# Designing a minibinder against a Sinorhizobium/Ensifer cold-shock domain

The binder covered a surface of strands and loops on a cold-shock domain (CSD) protein from the Sinorhizobium/Ensifer group, where aromatic rings lay among mostly basic side chains. All structures and binding effects described here were computed, and none was measured.

Target sequence: MITGTIMRFDFNRGYGFVKPEDGSRAVYVDARALYRSGIKSIFPGQTFRFEIWKDEKGRIAARNLRL

Starting binder, 93 residues: SRAYRKKLIKLAAEILLRFGVEGAEEIISKLEEAEGDAEAIAEVLEEVLKKNPGMEDLQFYLNSVIYLLLNGDPDDGKDMVKDVLKSVKEAVQ

Predicted starting complex, target first:
Amino acid sequence: MITGTIMRFDFNRGYGFVKPEDGSRAVYVDARALYRSGIKSIFPGQTFRFEIWKDEKGRIAARNLRL
Amino acid sequence: SRAYRKKLIKLAAEILLRFGVEGAEEIISKLEEAEGDAEAIAEVLEEVLKKNPGMEDLQFYLNSVIYLLLNGDPDDGKDMVKDVLKSVKEAVQ
Repeated sequence: MITGTIMRFDFNRGYGFVKPEDGSRAVYVDARALYRSGIKSIFPGQTFRFEIWKDEKGRIAARNLRL
Repeated sequence: SRAYRKKLIKLAAEILLRFGVEGAEEIISKLEEAEGDAEAIAEVLEEVLKKNPGMEDLQFYLNSVIYLLLNGDPDDGKDMVKDVLKSVKEAVQ
């Protein structure tokens, strides 16, 4: 798992980005990933541990997020 | 893919201009020169993000463009492109 901070999350579109603490490229996160991780509320700057996952189309997203 | 990448550069240019990013015209020229290389385009945009850390909406929109550049299937990403463009046009400086 890696650590990062959530940036602005757009609740109307259901996605946002988590910036890894090592300064690497921000990672896409959507509402489904948050819901499946049991995360019910978020604020910009909130820290998460998470996994980077690549789907069958090559899209990279955050999964298994924990406070 | 060339047409999709060109659309994403135009979207990025719109974002830079609407948010009043310093040196936007020079940055747009760099994006156009890098059109053939999605990673090069992303690197130009990441420098903008580094220079403007407090601009939360700019951060969101440019990260969306980078995501589409590097992870997008043009057919799968078209809804996000349209939604980002609509939101950028509604964000008045």

The binder's fourth helix lay across target Tyr15, Phe17 and Tyr28, its third helix met target Arg25, and its fifth reached target Arg13. Each candidate carried mutations in the binder and was compared with the reference, the best design up to that point.

1. Tyrosine 67 to glutamine was paired with serine 87 to valine. The tyrosine had rested on target Phe17 and Tyr28, and the serine had hydrogen-bonded to target Arg13. According to the prediction, the pair made the binder worse at holding the target. Gln67 kept only Phe17, Val87 found no lasting partner, and binder Asn71 lost target Arg59 and Ile60. Glutamine probably replaced the ring poorly, though either mutation could have contributed.

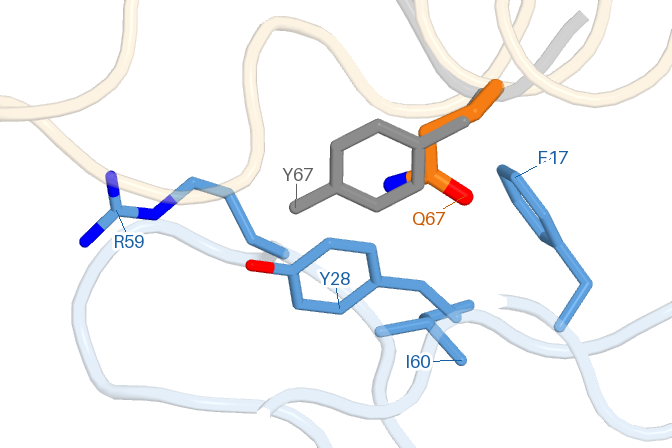
Tyrosine 67 to glutamine near target Phe17, Tyr28, Arg59 and Ile60, with the old side chain gray, the new one orange and target residues blue. Each close-up shows one of several predicted models, with close polar atoms joined by dashes; a bond that most other predictions lack is treated as absent in the text.

2. Serine 64 to isoleucine and tyrosine 67 to valine changed two helix 4 residues that touched target Phe17. Modelled affinity seemed to diminish sharply. No reliable bound arrangement emerged, so crowding at 64 and a gap at 67 remained only possible explanations.

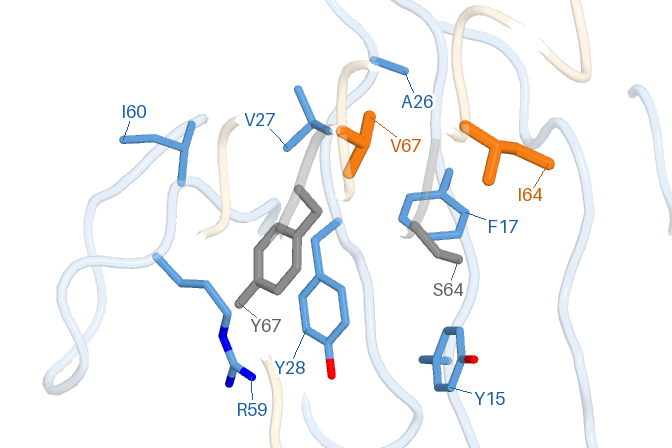
Serine 64 to isoleucine and tyrosine 67 to valine near target Tyr15, Phe17 and Tyr28.

3. Serine 87 to tyrosine, alone, replaced the helix 5 hydroxyl bonded to target Arg13. In silico, affinity hardly changed. Tyr87 made no persistent contact, while binder Met80 reached target Tyr28. The hydrogen bond looked dispensable, pointing to position 67 as the likelier cause in candidate 1.

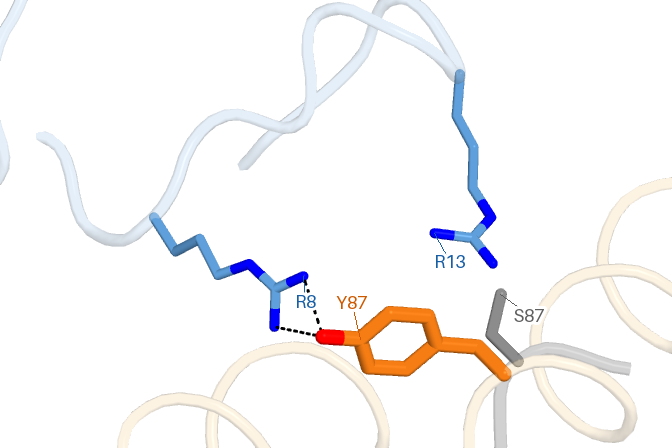
Serine 87 to tyrosine near target Arg8 and Arg13.

4. Valine 84 to tryptophan enlarged a helix 5 residue that had grazed target Tyr15. The prediction was a weaker grip. Trp84 settled against Tyr15, but binder Met80 lost that ring and binder Asp83 lost target Arg13. The bulky indole apparently made its contact at its neighbours' expense.

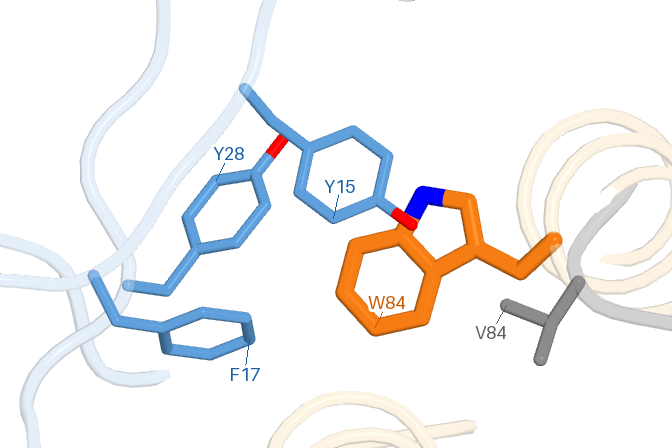
Valine 84 to tryptophan near target Tyr15, Phe17 and Tyr28.

5. Tyrosine 67 to arginine came with aspartate 83 to threonine. The former had touched target Phe17 and Tyr28, the latter target Arg13. Expected affinity dropped steeply, and the binder could not be placed with confidence. Arginine may have suited the aromatic patch poorly, but the mutations were not separated.

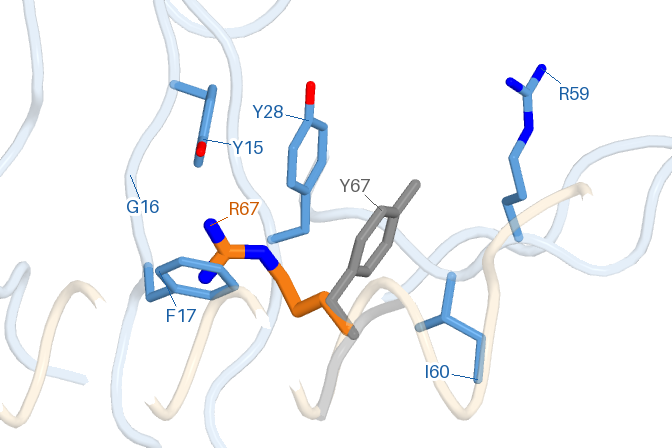
Tyrosine 67 to arginine near target Tyr15, Phe17, Tyr28 and Arg59.

6. Glutamate 39 to histidine altered a helix 3 salt-bridge partner of target Arg25, and tyrosine 61 to arginine a helix 4 residue that brushed target Arg8. In silico, the pair lowered affinity. His39 held no steady contact, and Arg61 sat close to Arg8. Lost attraction and added repulsion were both plausible costs.

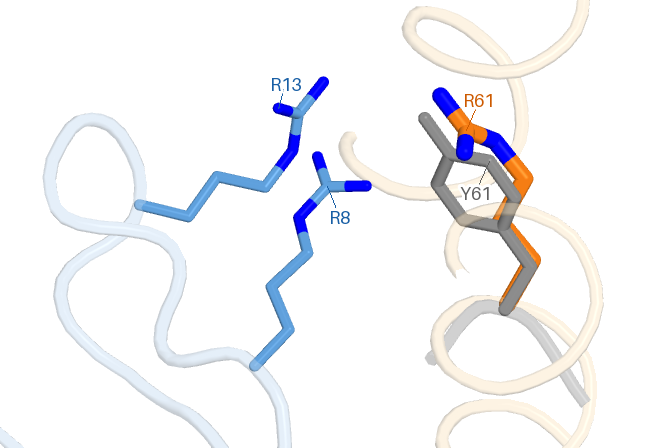
Tyrosine 61 to arginine near target Arg8 and Arg13.

7. Aspartate 57 to glutamate lengthened the acid paired with target Arg8, while isoleucine 66 to tyrosine enlarged a residue lying against target Arg25. The binder was predicted to hold the target far less well. Without a trustworthy complex, contacts could not explain why; the charge was unchanged, so shape was the likelier problem.

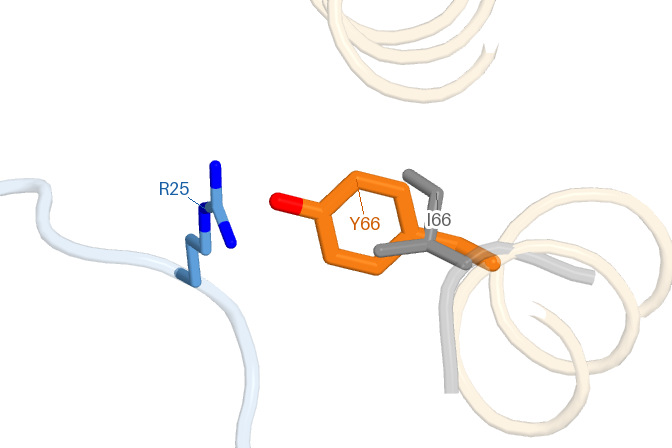
Isoleucine 66 to tyrosine near target Arg25.

8. Aspartate 37 to serine changed a loop residue with no regular target contact, and asparagine 63 to aspartate a helix 4 residue on target Phe17. Together they seemed to enhance computed affinity. Ser37 stayed uninvolved, while Asp63 kept Phe17 and added target Ala26. An acid of unchanged size plausibly suited this basic surface, although neither mutation was tested alone. This candidate became the reference.

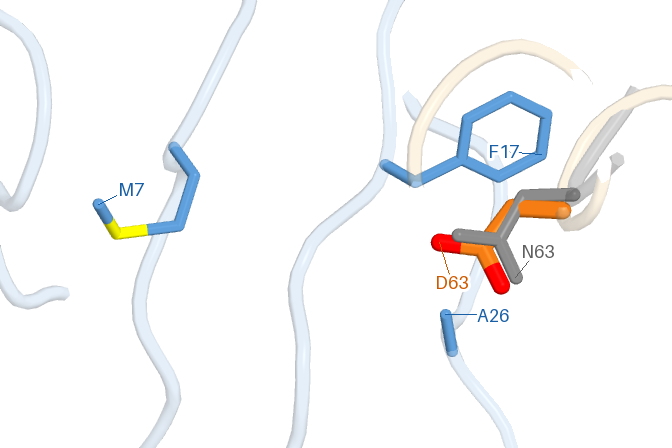
Asparagine 63 to aspartate near target Met7, Phe17 and Ala26.

9. Serine 64 to isoleucine returned, now with valine 84 to phenylalanine. The serine had touched target Phe17, and the valine had only skimmed target Tyr15. In silico, affinity fell greatly. Ile64 met both rings and Phe84 met target Tyr15 and Tyr28, yet the binder lost contacts elsewhere, including Phe60's with target Asp10. The added bulk may have disturbed how the helices sat.

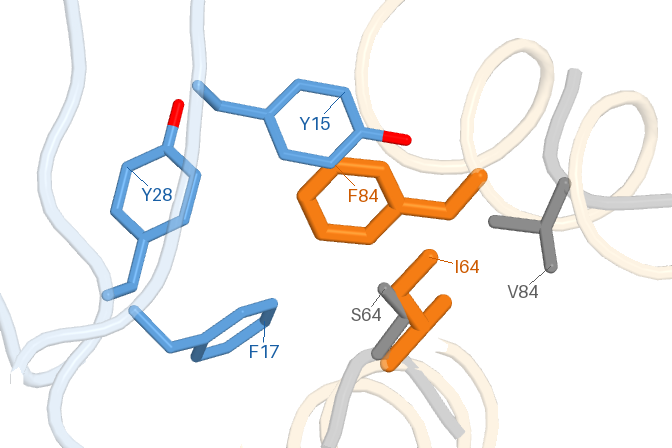
Serine 64 to isoleucine and valine 84 to phenylalanine near target Tyr15, Phe17 and Tyr28.

10. Aspartate 63 to glutamate and leucine 70 to aspartate replaced residues touching target Phe17 and Ala26, and target Arg25, respectively. According to the prediction, the hold became much poorer. Glu63 traded Ala26 for target Met7, and Asp70 formed a salt bridge with Arg25. That bridge perhaps could not repay the loss of leucine's nonpolar surface, or the longer acid fitted badly.

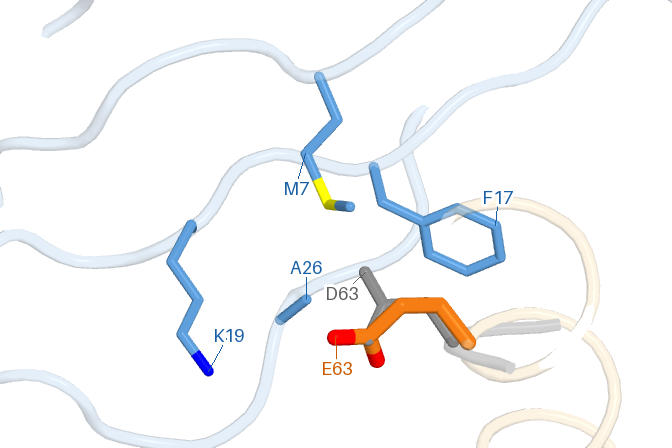
Aspartate 63 to glutamate near target Met7, Phe17, Lys19 and Ala26.

11. Glutamate 56 to isoleucine changed a helix 4 residue against target Met7, and lysine 86 to glutamate a helix 5 residue at the fringe of target Arg13. Predicted affinity rose. Ile56 still touched Met7, and Glu86 remained marginal. A nonpolar partner for methionine and a reversed charge near arginine could each have helped. Both mutations were carried forward.

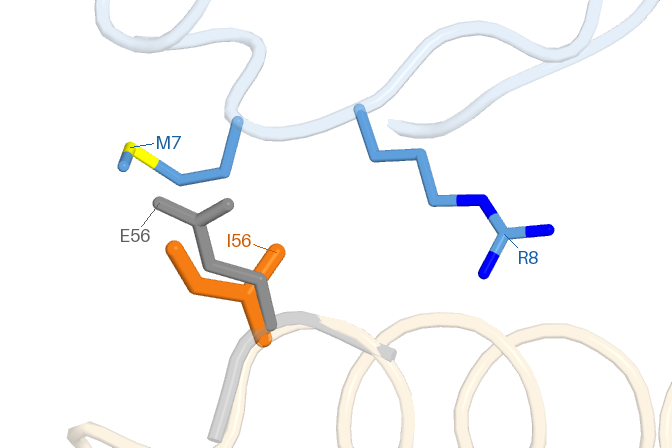
Glutamate 56 to isoleucine near target Met7 and Arg8.

12. Glutamate 46 to leucine was combined with tyrosine 61 to arginine. The glutamate had formed a salt bridge with target Arg25, and the tyrosine by now hydrogen-bonded to target Arg8. In silico, affinity was much lower. Leu46 scarcely reached Arg25, although binder Glu43 took up a bridge to it, and Arg61 again sat near Arg8. As in candidate 6, repulsion and a lost acid were both suspects.

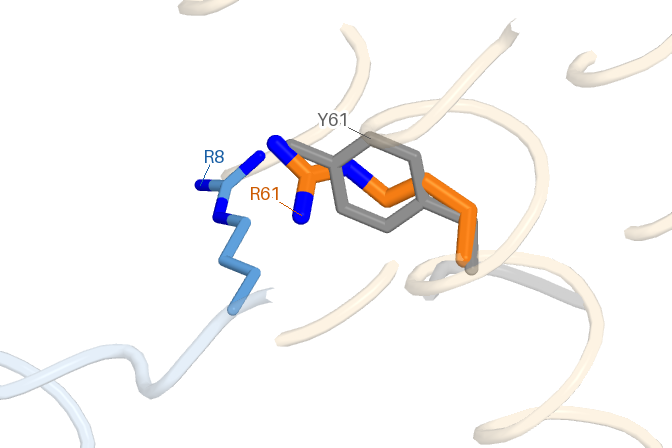
Tyrosine 61 to arginine near target Arg8.

13. Aspartate 57 to glutamine neutralized the acid paired with target Arg8, and serine 64 to phenylalanine put a ring where serine had met target Phe17. The predicted hold was far weaker, with no dependable docking. Lost charge could have mattered, and so could crowding, in keeping with the earlier enlargements at 64.

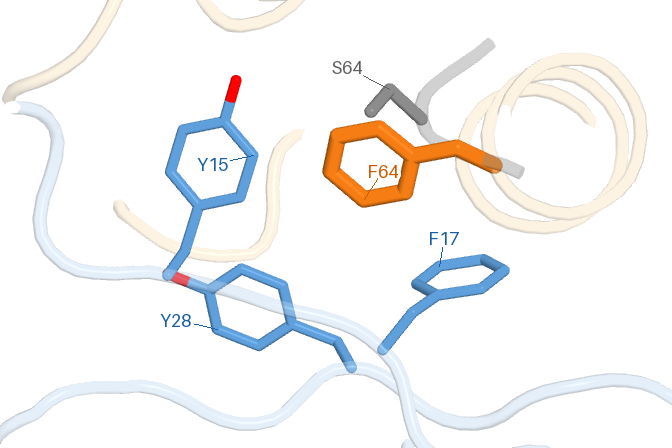
Serine 64 to phenylalanine near target Tyr15, Phe17 and Tyr28.

14. Methionine 80 to arginine, alone, replaced a helix 5 residue that leaned on target Tyr15. It seemed to enhance modelled affinity. Arg80 lay against target Tyr28 and formed salt bridges with target Asp30 and Asp55, while binder Ser64 gained a hydrogen bond to Tyr15. Reaching this acidic pair probably outweighed the nearness of target Arg32 and Arg59. This became the new reference.

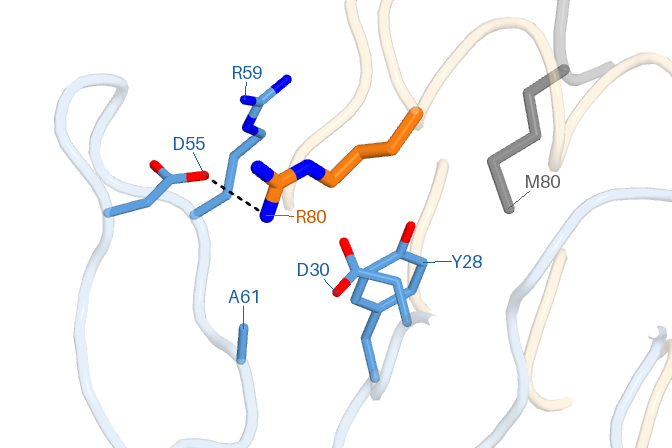
Methionine 80 to arginine near target Tyr28, Asp30, Asp55 and Arg59.

15. Glutamine 59 to methionine accompanied tyrosine 67 to arginine. The glutamine had hydrogen-bonded to target Lys19, and the tyrosine had covered target Phe17 and Tyr28. In silico, affinity dropped severely, and no credible complex formed. Losing the ring was again a likely cause, though the missing hydrogen bond may have added to it.

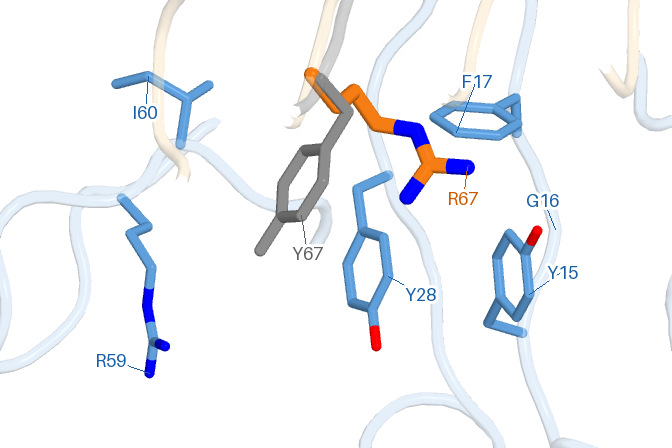
Tyrosine 67 to arginine near target Tyr15, Phe17, Tyr28 and Arg59.

16. Glycine 72 to leucine added a side chain at a loop position with no lasting target contact. The binder was predicted to hold the target about as well as before. Leu72 also stayed clear, which probably explained the small effect, although binder Asp76 gained a salt bridge with target Lys57. The reference stood.

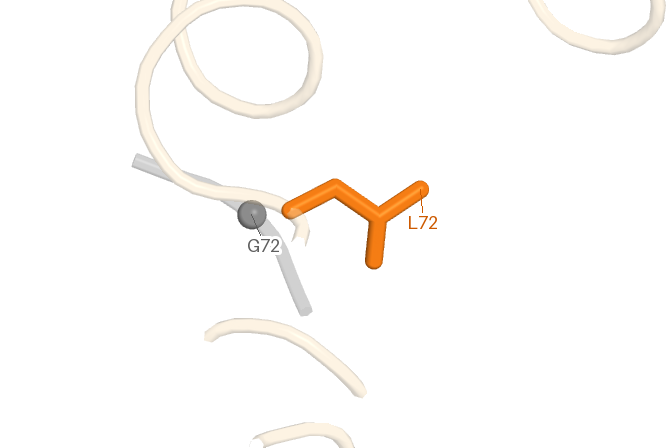
Glycine 72 to leucine, with no target residue near enough to be drawn.

Candidate 14 was the best overall, with a confidently modelled interface and predicted binding far better than the start's. It carried aspartate 37 to serine, glutamate 56 to isoleucine, asparagine 63 to aspartate, methionine 80 to arginine and lysine 86 to glutamate.

Final binder: SRAYRKKLIKLAAEILLRFGVEGAEEIISKLEEAEGSAEAIAEVLEEVLKKNPGMIDLQFYLDSVIYLLLNGDPDDGKDRVKDVLESVKEAVQ

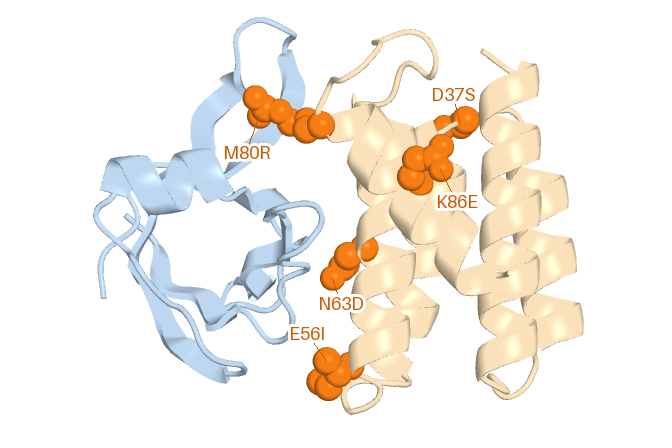
The final complex, with the target pale blue, the binder pale orange and side chains differing from the start as orange spheres.

The predictions favored an aromatic centre, with binder Phe60 and Tyr67 over target Tyr15, Phe17 and Tyr28, and small residues at binder positions 64 and 84. Nonpolar Ile56 and Leu70 lay against target Met7 and Arg25. Around them, binder acids met target bases: Glu39 and Glu46 with Arg25, Asp57 with Arg8, Asp63 with Lys19, Asp79 with Lys57 and Arg59, and Glu90 with Arg13. Binder Arg80, facing target Asp30 and Asp55, supplied the only gain traced to a single mutation.

Binder positions 72 and 87 tolerated substitution. The predictions argued against replacing Tyr67, enlarging 64 or 84, placing a positive charge beside target Arg8, or removing the acids around target Arg25, though most of these warnings came from paired mutations.